The target was small ribosomal subunit protein uS10 from Geobacter metallireducens. The site was a largely hydrophobic patch where helices meet strands, bordered by a loop with polar side chains, and the binder was an antibody Fv.

Target sequence: MPSQKIRIRLKAFDHKLLDQSVGEIVDTAKRTGARVAGPIPLPTIINKYCVLRGPHVDKKSREQFEIRTHKRLIDILDPTQQTVDALMKLDLSAGVDVEIKL

Starting Fv: VH: QVQLVQSGGEVKKPGASVKVSCKASGYTSTDLKISWVRQAPGQGLEWMGWIYSNFNYTKYAQKVQGRVSMTIDTHTSTANMELRSLRSDDTAVYYCAKVGGFYLLGLGLIGMVVWGQGTTVTVSS VL: DVVMTQSPLSLPVTLGQPASISCRSSQSLLLRSGNNLLSWFQQRPGQSPRRLIYKGSNRASGVPDRFSGSGSGTDFTLKISRVEAEDVGVYYCMQSLQFPFTFGGGTKVEIK

Computed backbone of the complex, before any changes:
Amino acid sequence: MPSQKIRIRLKAFDHKLLDQSVGEIVDTAKRTGARVAGPIPLPTIINKYCVLRGPHVDKKSREQFEIRTHKRLIDILDPTQQTVDALMKLDLSAGVDVEIKL
Amino acid sequence: QVQLVQSGGEVKKPGASVKVSCKASGYTSTDLKISWVRQAPGQGLEWMGWIYSNFNYTKYAQKVQGRVSMTIDTHTSTANMELRSLRSDDTAVYYCAKVGGFYLLGLGLIGMVVWGQGTTVTVSS
Amino acid sequence: DVVMTQSPLSLPVTLGQPASISCRSSQSLLLRSGNNLLSWFQQRPGQSPRRLIYKGSNRASGVPDRFSGSGSGTDFTLKISRVEAEDVGVYYCMQSLQFPFTFGGGTKVEIK
Repeated sequence: MPSQKIRIRLKAFDHKLLDQSVGEIVDTAKRTGARVAGPIPLPTIINKYCVLRGPHVDKKSREQFEIRTHKRLIDILDPTQQTVDALMKLDLSAGVDVEIKL
Repeated sequence: QVQLVQSGGEVKKPGASVKVSCKASGYTSTDLKISWVRQAPGQGLEWMGWIYSNFNYTKYAQKVQGRVSMTIDTHTSTANMELRSLRSDDTAVYYCAKVGGFYLLGLGLIGMVVWGQGTTVTVSS
Repeated sequence: DVVMTQSPLSLPVTLGQPASISCRSSQSLLLRSGNNLLSWFQQRPGQSPRRLIYKGSNRASGVPDRFSGSGSGTDFTLKISRVEAEDVGVYYCMQSLQFPFTFGGGTKVEIK
């Protein structure tokens, strides 16, 4: 049988929610007999925004905000049919974006 | 644009087998999810099963479990459904349908995006 | 298995008038993401089914805007704002939350 893997990229603004979702995936894969590589933290994307205060423009009066996108990579190795069934039933929280490559 | 073209209709006797093929034309990916749905004359739609080309993953409806086999040849983008030990109540139009969405991690399947034209299978003595 | 119940079974309508079809599931189709795994299909006489609505309320490509889906959880509605002659056929809801996928019994829309 050829080896199969499921590569999962997760991203979220809330790193605690992200790590909780990663834990659910890892636990599910291990419980069904698959092996797991990762989770590997990927570089955080930081977007910075500048908002002017009032009508008077001054560099020192500007407010800066940033939005951080946290990312994780998981490889599920040699998934069984039970692994696929269990991952199908797994309903991740809102706020976690998932990309899967096979 | 993707089209699903099915094999022609067949007349069979009870106890025989039938194989219905479904070719995805205009398709450029090896990631093919095919559902089979049948419709008895004057009746509603009945899901028979599903096959995903990756993982050789199949699920069959319990009513046909043990009598049905579904395969996909990714080289030709052709799905096949074989139903064995035919009975008169297997008389129906059999549809293949391409299933959209992704079924893992709460991403959800978005149903049958494209349907084949249907294949009439008649089982009579 | 998730049981899908449609009503009415037959819906005679007057051209240009609205039509409303109900679908109820035996368990919630709502994911934590807020998506409902409920689709609506139309089958015109002598044709294959075609998808109208997916995820409860999203119109499929090429479907006229007179079709709309609403509802959440266990109760869903397909509405046709102004029925046209080409809308004659049987309408099915289907859940894709879990295998086996299950359809409602169908609602036949006819022009009276």

All structures and outcomes here were computational predictions, judged at the binding interface, and none was measured. H: and L: mark the binder's heavy and light chains, and unprefixed residues belong to the target. Numbering runs sequentially along each chain, without an antibody scheme. Each step was compared with the parent sequence, meaning the best design up to that point.

The first step was L:L31I/L:R32M in CDR-L1. L:L31 had rested against D91, while L:R32 had lain along D91, L92 and S93, hydrogen bonding to D91 and S93. With these substitutions, the Fv became a much weaker predicted binder. It could not be placed reliably on the target. Methionine cannot replace arginine's side-chain hydrogen bonds, which may have mattered, but the two effects could not be separated.

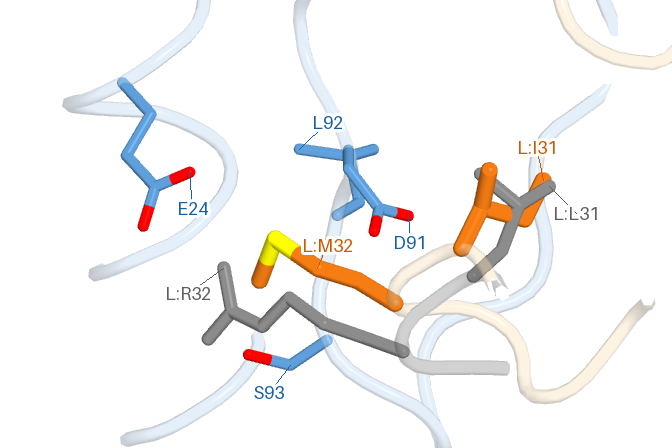
L:L31I/L:R32M overlaid on the parent's pose near E24, D91, L92 and S93, with old side chains gray, new ones orange and target residues blue. Only one of the repeated predictions is pictured each time, with dashes for its possible hydrogen bonds; only those that persist from model to model count as bonds in the text.

Next came H:Y57R/H:Y103N. In CDR-H2, H:Y57 had covered Q81, V84 and D85 and hydrogen bonded to D85, while H:Y103 in CDR-H3 had touched V84 and M88 on the same helix. Predicted affinity fell far below the parent's. No dependable pose emerged. Putting two strongly polar side chains beside valine and methionine plausibly left that hydrophobic face poorly covered.

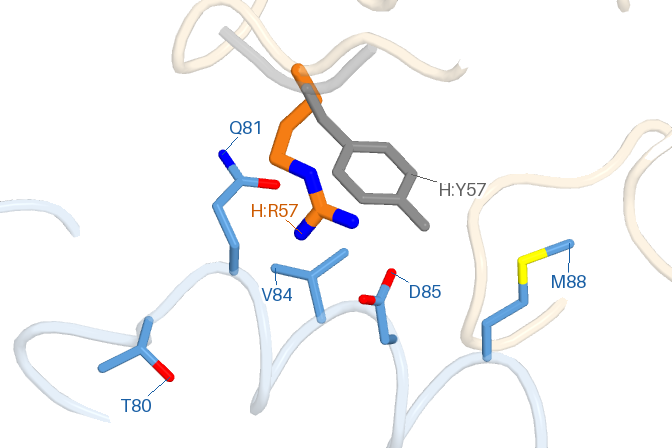
H:Y57R overlaid on the parent's pose beside Q81, V84, D85 and M88.

H:L104I/L:R32G changed a CDR-H3 leucine nestled against L87, M88 and I100, along with the arginine on the D91 loop. The prediction was a much worse binder, and its placement was uncertain. Isoleucine branches closer to the backbone than leucine and glycine has no side chain, so either poorer fit or lost loop contacts could have been responsible.

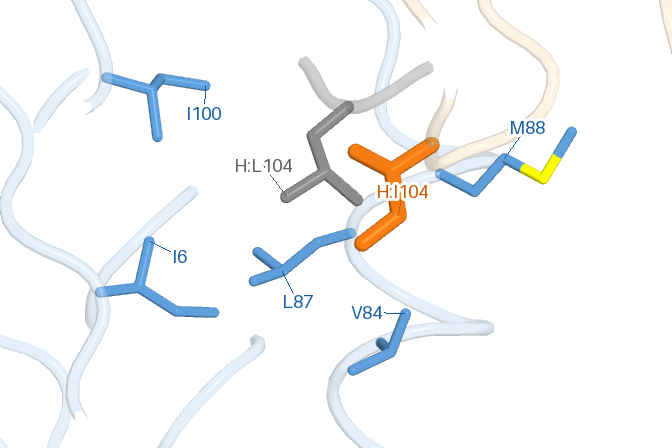
H:L104I overlaid on the parent's pose among I6, V84, L87, M88 and I100.

H:L107G removed a CDR-H3 side chain that had leaned on the strand residue I100. The substitution compromised predicted affinity. The glycine made no lasting contact, and although H:L105 gained V98, H:F102 lost L102 and H:Y103 lost V84. The leucine probably both covered I100 and helped hold the loop in shape.

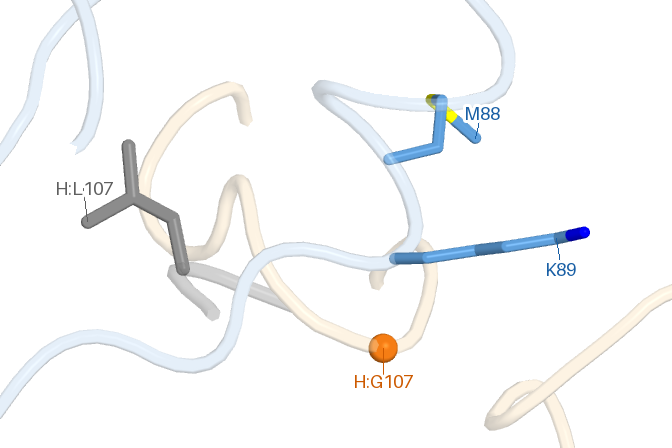
H:L107G near M88 and K89, with the parent overlaid on the variant's pose.

L:R32Y put an aromatic ring in place of the arginine that had run along D91, L92 and S93. This variant was predicted to bind worse. Its pose was too uncertain to read contacts from, but a rigid ring may have been unable to bring its hydroxyl to the backbone that arginine had reached.

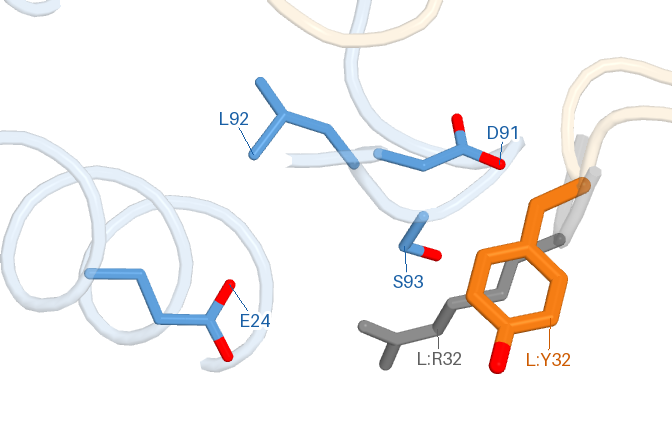
L:R32Y beside E24, D91, L92 and S93.

L:R32N offered the same target loop a short amide in place of arginine. The modelled binder came out neither tighter nor weaker, and the parent sequence was kept. Asparagine hydrogen bonded to the D91 side chain and the backbone of D91 and L92, but gave up S93, and H:L105 lost its packing against L87. This suggested that well-placed hydrogen bonds mattered more here than positive charge.

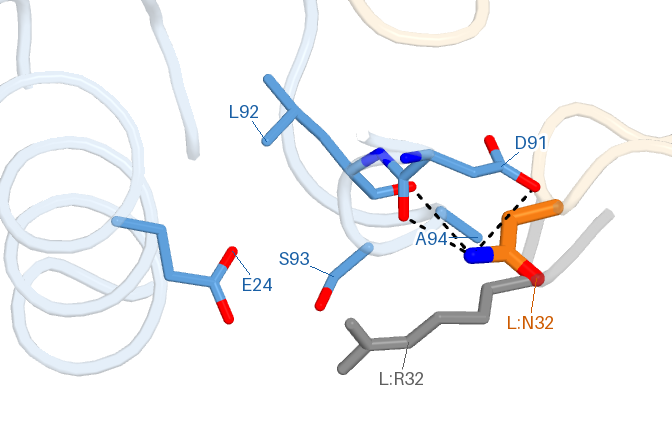
L:R32N beside D91, L92, S93 and A94.

L:R32M/L:L97W replaced that arginine again, together with a CDR-L3 leucine that had only grazed M88. Computed affinity declined steeply, and no reliable complex was obtained. Lost hydrogen bonding at the loop and crowding by the large indole were both possible causes.

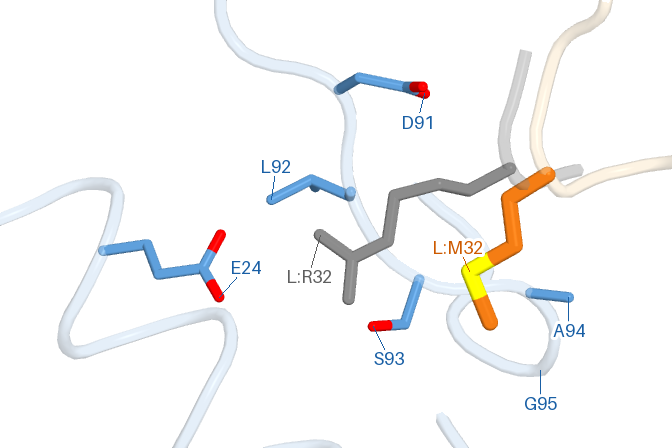
L:R32M overlaid on the parent's pose near E24 and the loop from D91 to G95.

H:Y57S shrank the tyrosine that had spanned Q81, V84 and D85. The prediction pointed to a worse binder. Serine hydrogen bonded to Q81 and H:L104 picked up I6, but the tyrosine's packing and its bond to D85 were gone. Serine was probably too small and polar to cover the helix around V84.

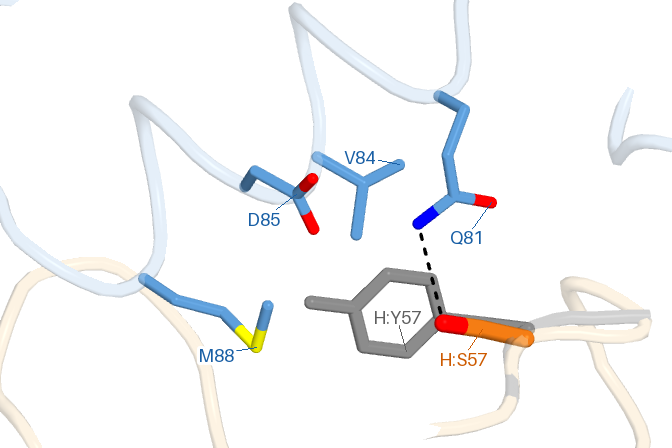
H:Y57S facing Q81, V84, D85 and M88.

H:Y57F removed only the hydroxyl from that tyrosine, the hydrogen-bond partner of D85. This lowered predicted affinity. The ring now lay against T80, Q81 and V84 and no longer touched D85. Presumably the hydroxyl had helped position the ring, and the shifted packing did not repay its loss.

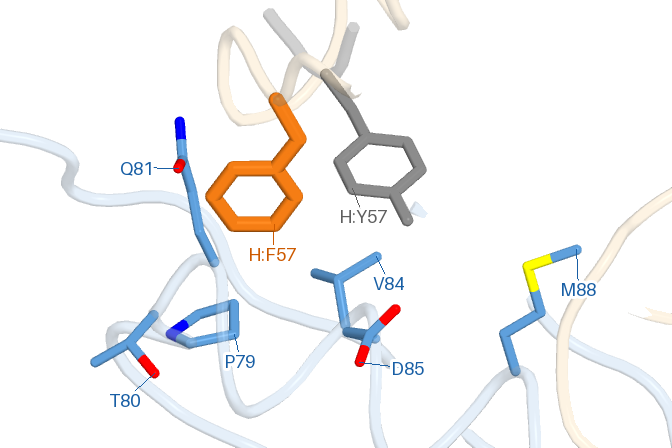
H:Y57F beside T80, Q81, V84 and D85.

H:Y57L/H:Y103P replaced both helix-facing tyrosines, the first on Q81, V84 and D85 and the second on V84 and M88. The variant was predicted to bind far better and became the parent sequence. H:L57 now sat on V84 and M88, while H:P103 only brushed M88. The gain came despite losing the H:K59 salt bridge to D85 and the contacts of H:Y52 with L102 and H:F55 with P79. Leucine may have suited the nonpolar helix face better than a ring, and proline may have stiffened CDR-H3, but neither could be credited alone.

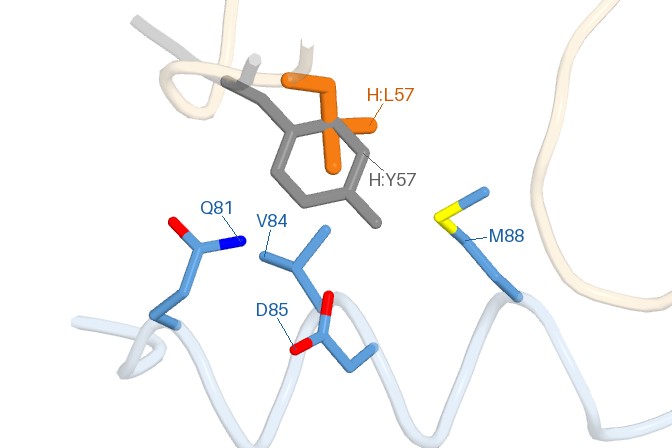
H:Y57L facing Q81, V84, D85 and M88.

On this new parent, H:K59W/H:L107V changed a CDR-H2 lysine now in marginal contact with M88 and the leucine lying on I100. Once both were introduced, the Fv became a far weaker predicted binder, with no trustworthy pose. Tryptophan may have been too bulky, or valine too short to reach I100, which would agree with the earlier glycine result.

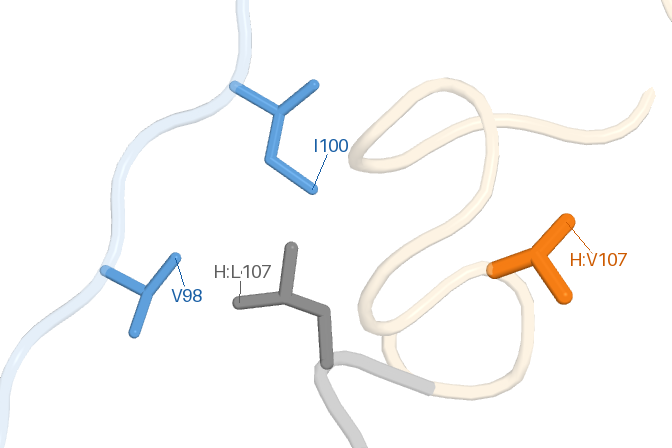
H:L107V overlaid on the parent's pose near V98 and I100.

H:F55G stripped away a CDR-H2 ring that had contacted Q4, I6, V84 and L102. Expected affinity dropped sharply from the parent's, and the binding geometry was left unresolved. Glycine likely emptied a hydrophobic space between helix and strand while making the binder's loop more flexible.

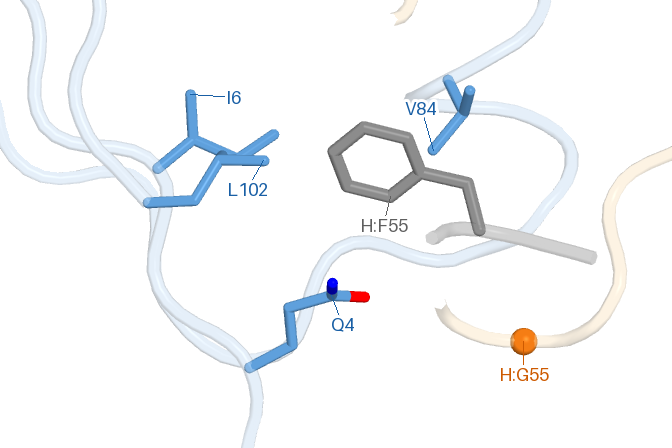
H:F55G overlaid on the parent's pose among Q4, I6, V84 and L102.

H:N54Q/L:F99Y lengthened a CDR-H2 asparagine that had touched L102 and added a hydroxyl to a CDR-L3 ring that had skimmed M88. The computed result was a much worse binder. H:Q54 kept L102 and made a backbone hydrogen bond with Q4, and L:Y99 settled against M88. L:L31 also gained contact with D91, and L:R32 formed a salt bridge to E24 and a main-chain hydrogen bond with A94. These added contacts did not explain the decline.

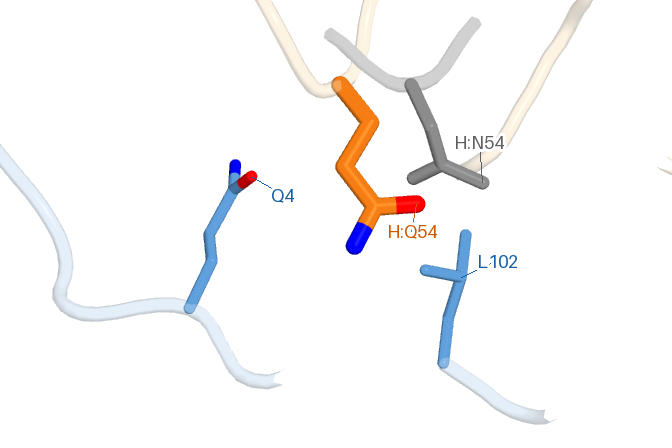
H:N54Q beside Q4 and L102.

H:P103M put a long, flexible side chain where proline had scarcely reached M88. The substitution reduced predicted affinity, even though methionine packed against M88 and H:Y52 regained L102. Since contacts did not account for the loss, proline's value probably lay in shaping the CDR-H3 backbone.

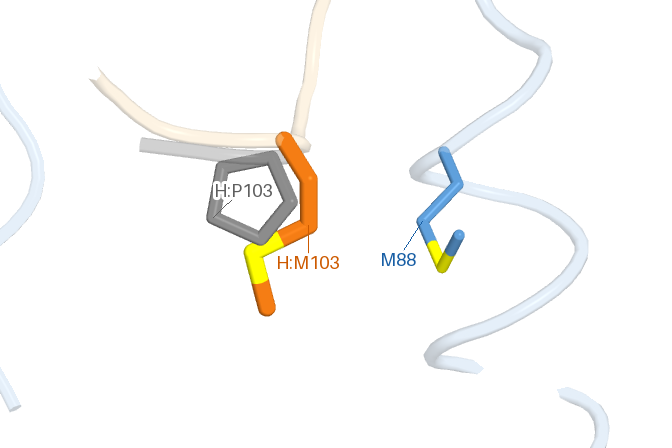
H:P103M next to M88.

H:F55L exchanged the ring on Q4, I6, V84 and L102 for a smaller aliphatic side chain. This variant was predicted to bind better and was carried forward. Leucine let go of Q4 and I6, kept V84 and L102, and added a backbone hydrogen bond with Q81, while H:L104 gained packing against I100. Unlike glycine, it apparently preserved the useful hydrophobic contact, perhaps while letting the loop settle closer to the helix.

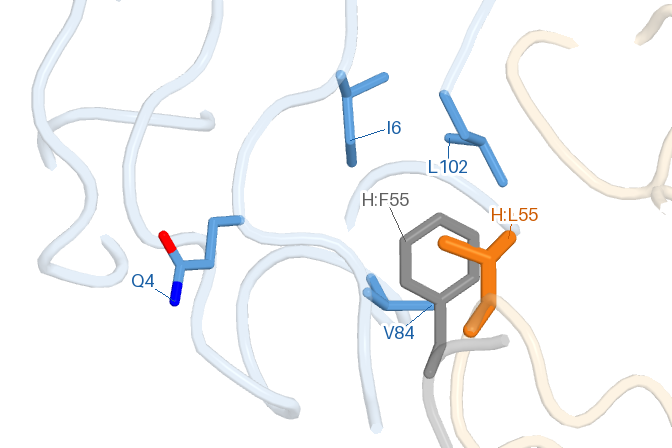
H:F55L among Q4, I6, V84 and L102.

The best design overall was H:F55L/H:Y57L/H:Y103P, with the light chain unchanged. It was predicted to bind far better than the starting Fv, and its interface was modelled with confidence.

Final Fv: VH: QVQLVQSGGEVKKPGASVKVSCKASGYTSTDLKISWVRQAPGQGLEWMGWIYSNLNLTKYAQKVQGRVSMTIDTHTSTANMELRSLRSDDTAVYYCAKVGGFPLLGLGLIGMVVWGQGTTVTVSS VL: DVVMTQSPLSLPVTLGQPASISCRSSQSLLLRSGNNLLSWFQQRPGQSPRRLIYKGSNRASGVPDRFSGSGSGTDFTLKISRVEAEDVGVYYCMQSLQFPFTFGGGTKVEIK

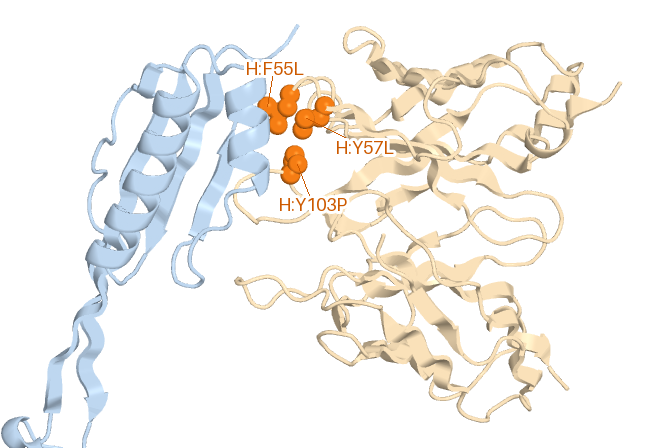
The whole final complex, with the target pale blue, the binder pale orange and the side chains of H:F55L/H:Y57L/H:Y103P as orange spheres.

For this target, the predictions favored a hydrophobic CDR-H3 at the center of the site. H:L105 reached among I8, I25, L87, L90, L92 and I100, flanked by H:L104 on L87, M88 and I100, H:F102 on I100 and L102, and H:L107 on I100. Main-chain hydrogen bonds joined H:L105 to L87 and H:G106 to L90. H:F102, H:L105 and H:G106 were never varied, so their importance was inferred from the structure alone.

Around that center, the predictions favored leucine at H:55 to cover V84 and L102, and leucine at H:57 to cover V84 and M88, paired with proline at H:103. At the polar edge they favored a side chain at L:32 able to hydrogen bond to the D91 backbone, with arginine and asparagine about equal. The substitutions to avoid were glycine at H:55 or H:107, serine or phenylalanine at H:57, methionine at H:103 and tyrosine at L:32. Extra contacts alone were a poor guide, since one variant gained a salt bridge and fared much worse in prediction, while another lost one and fared much better.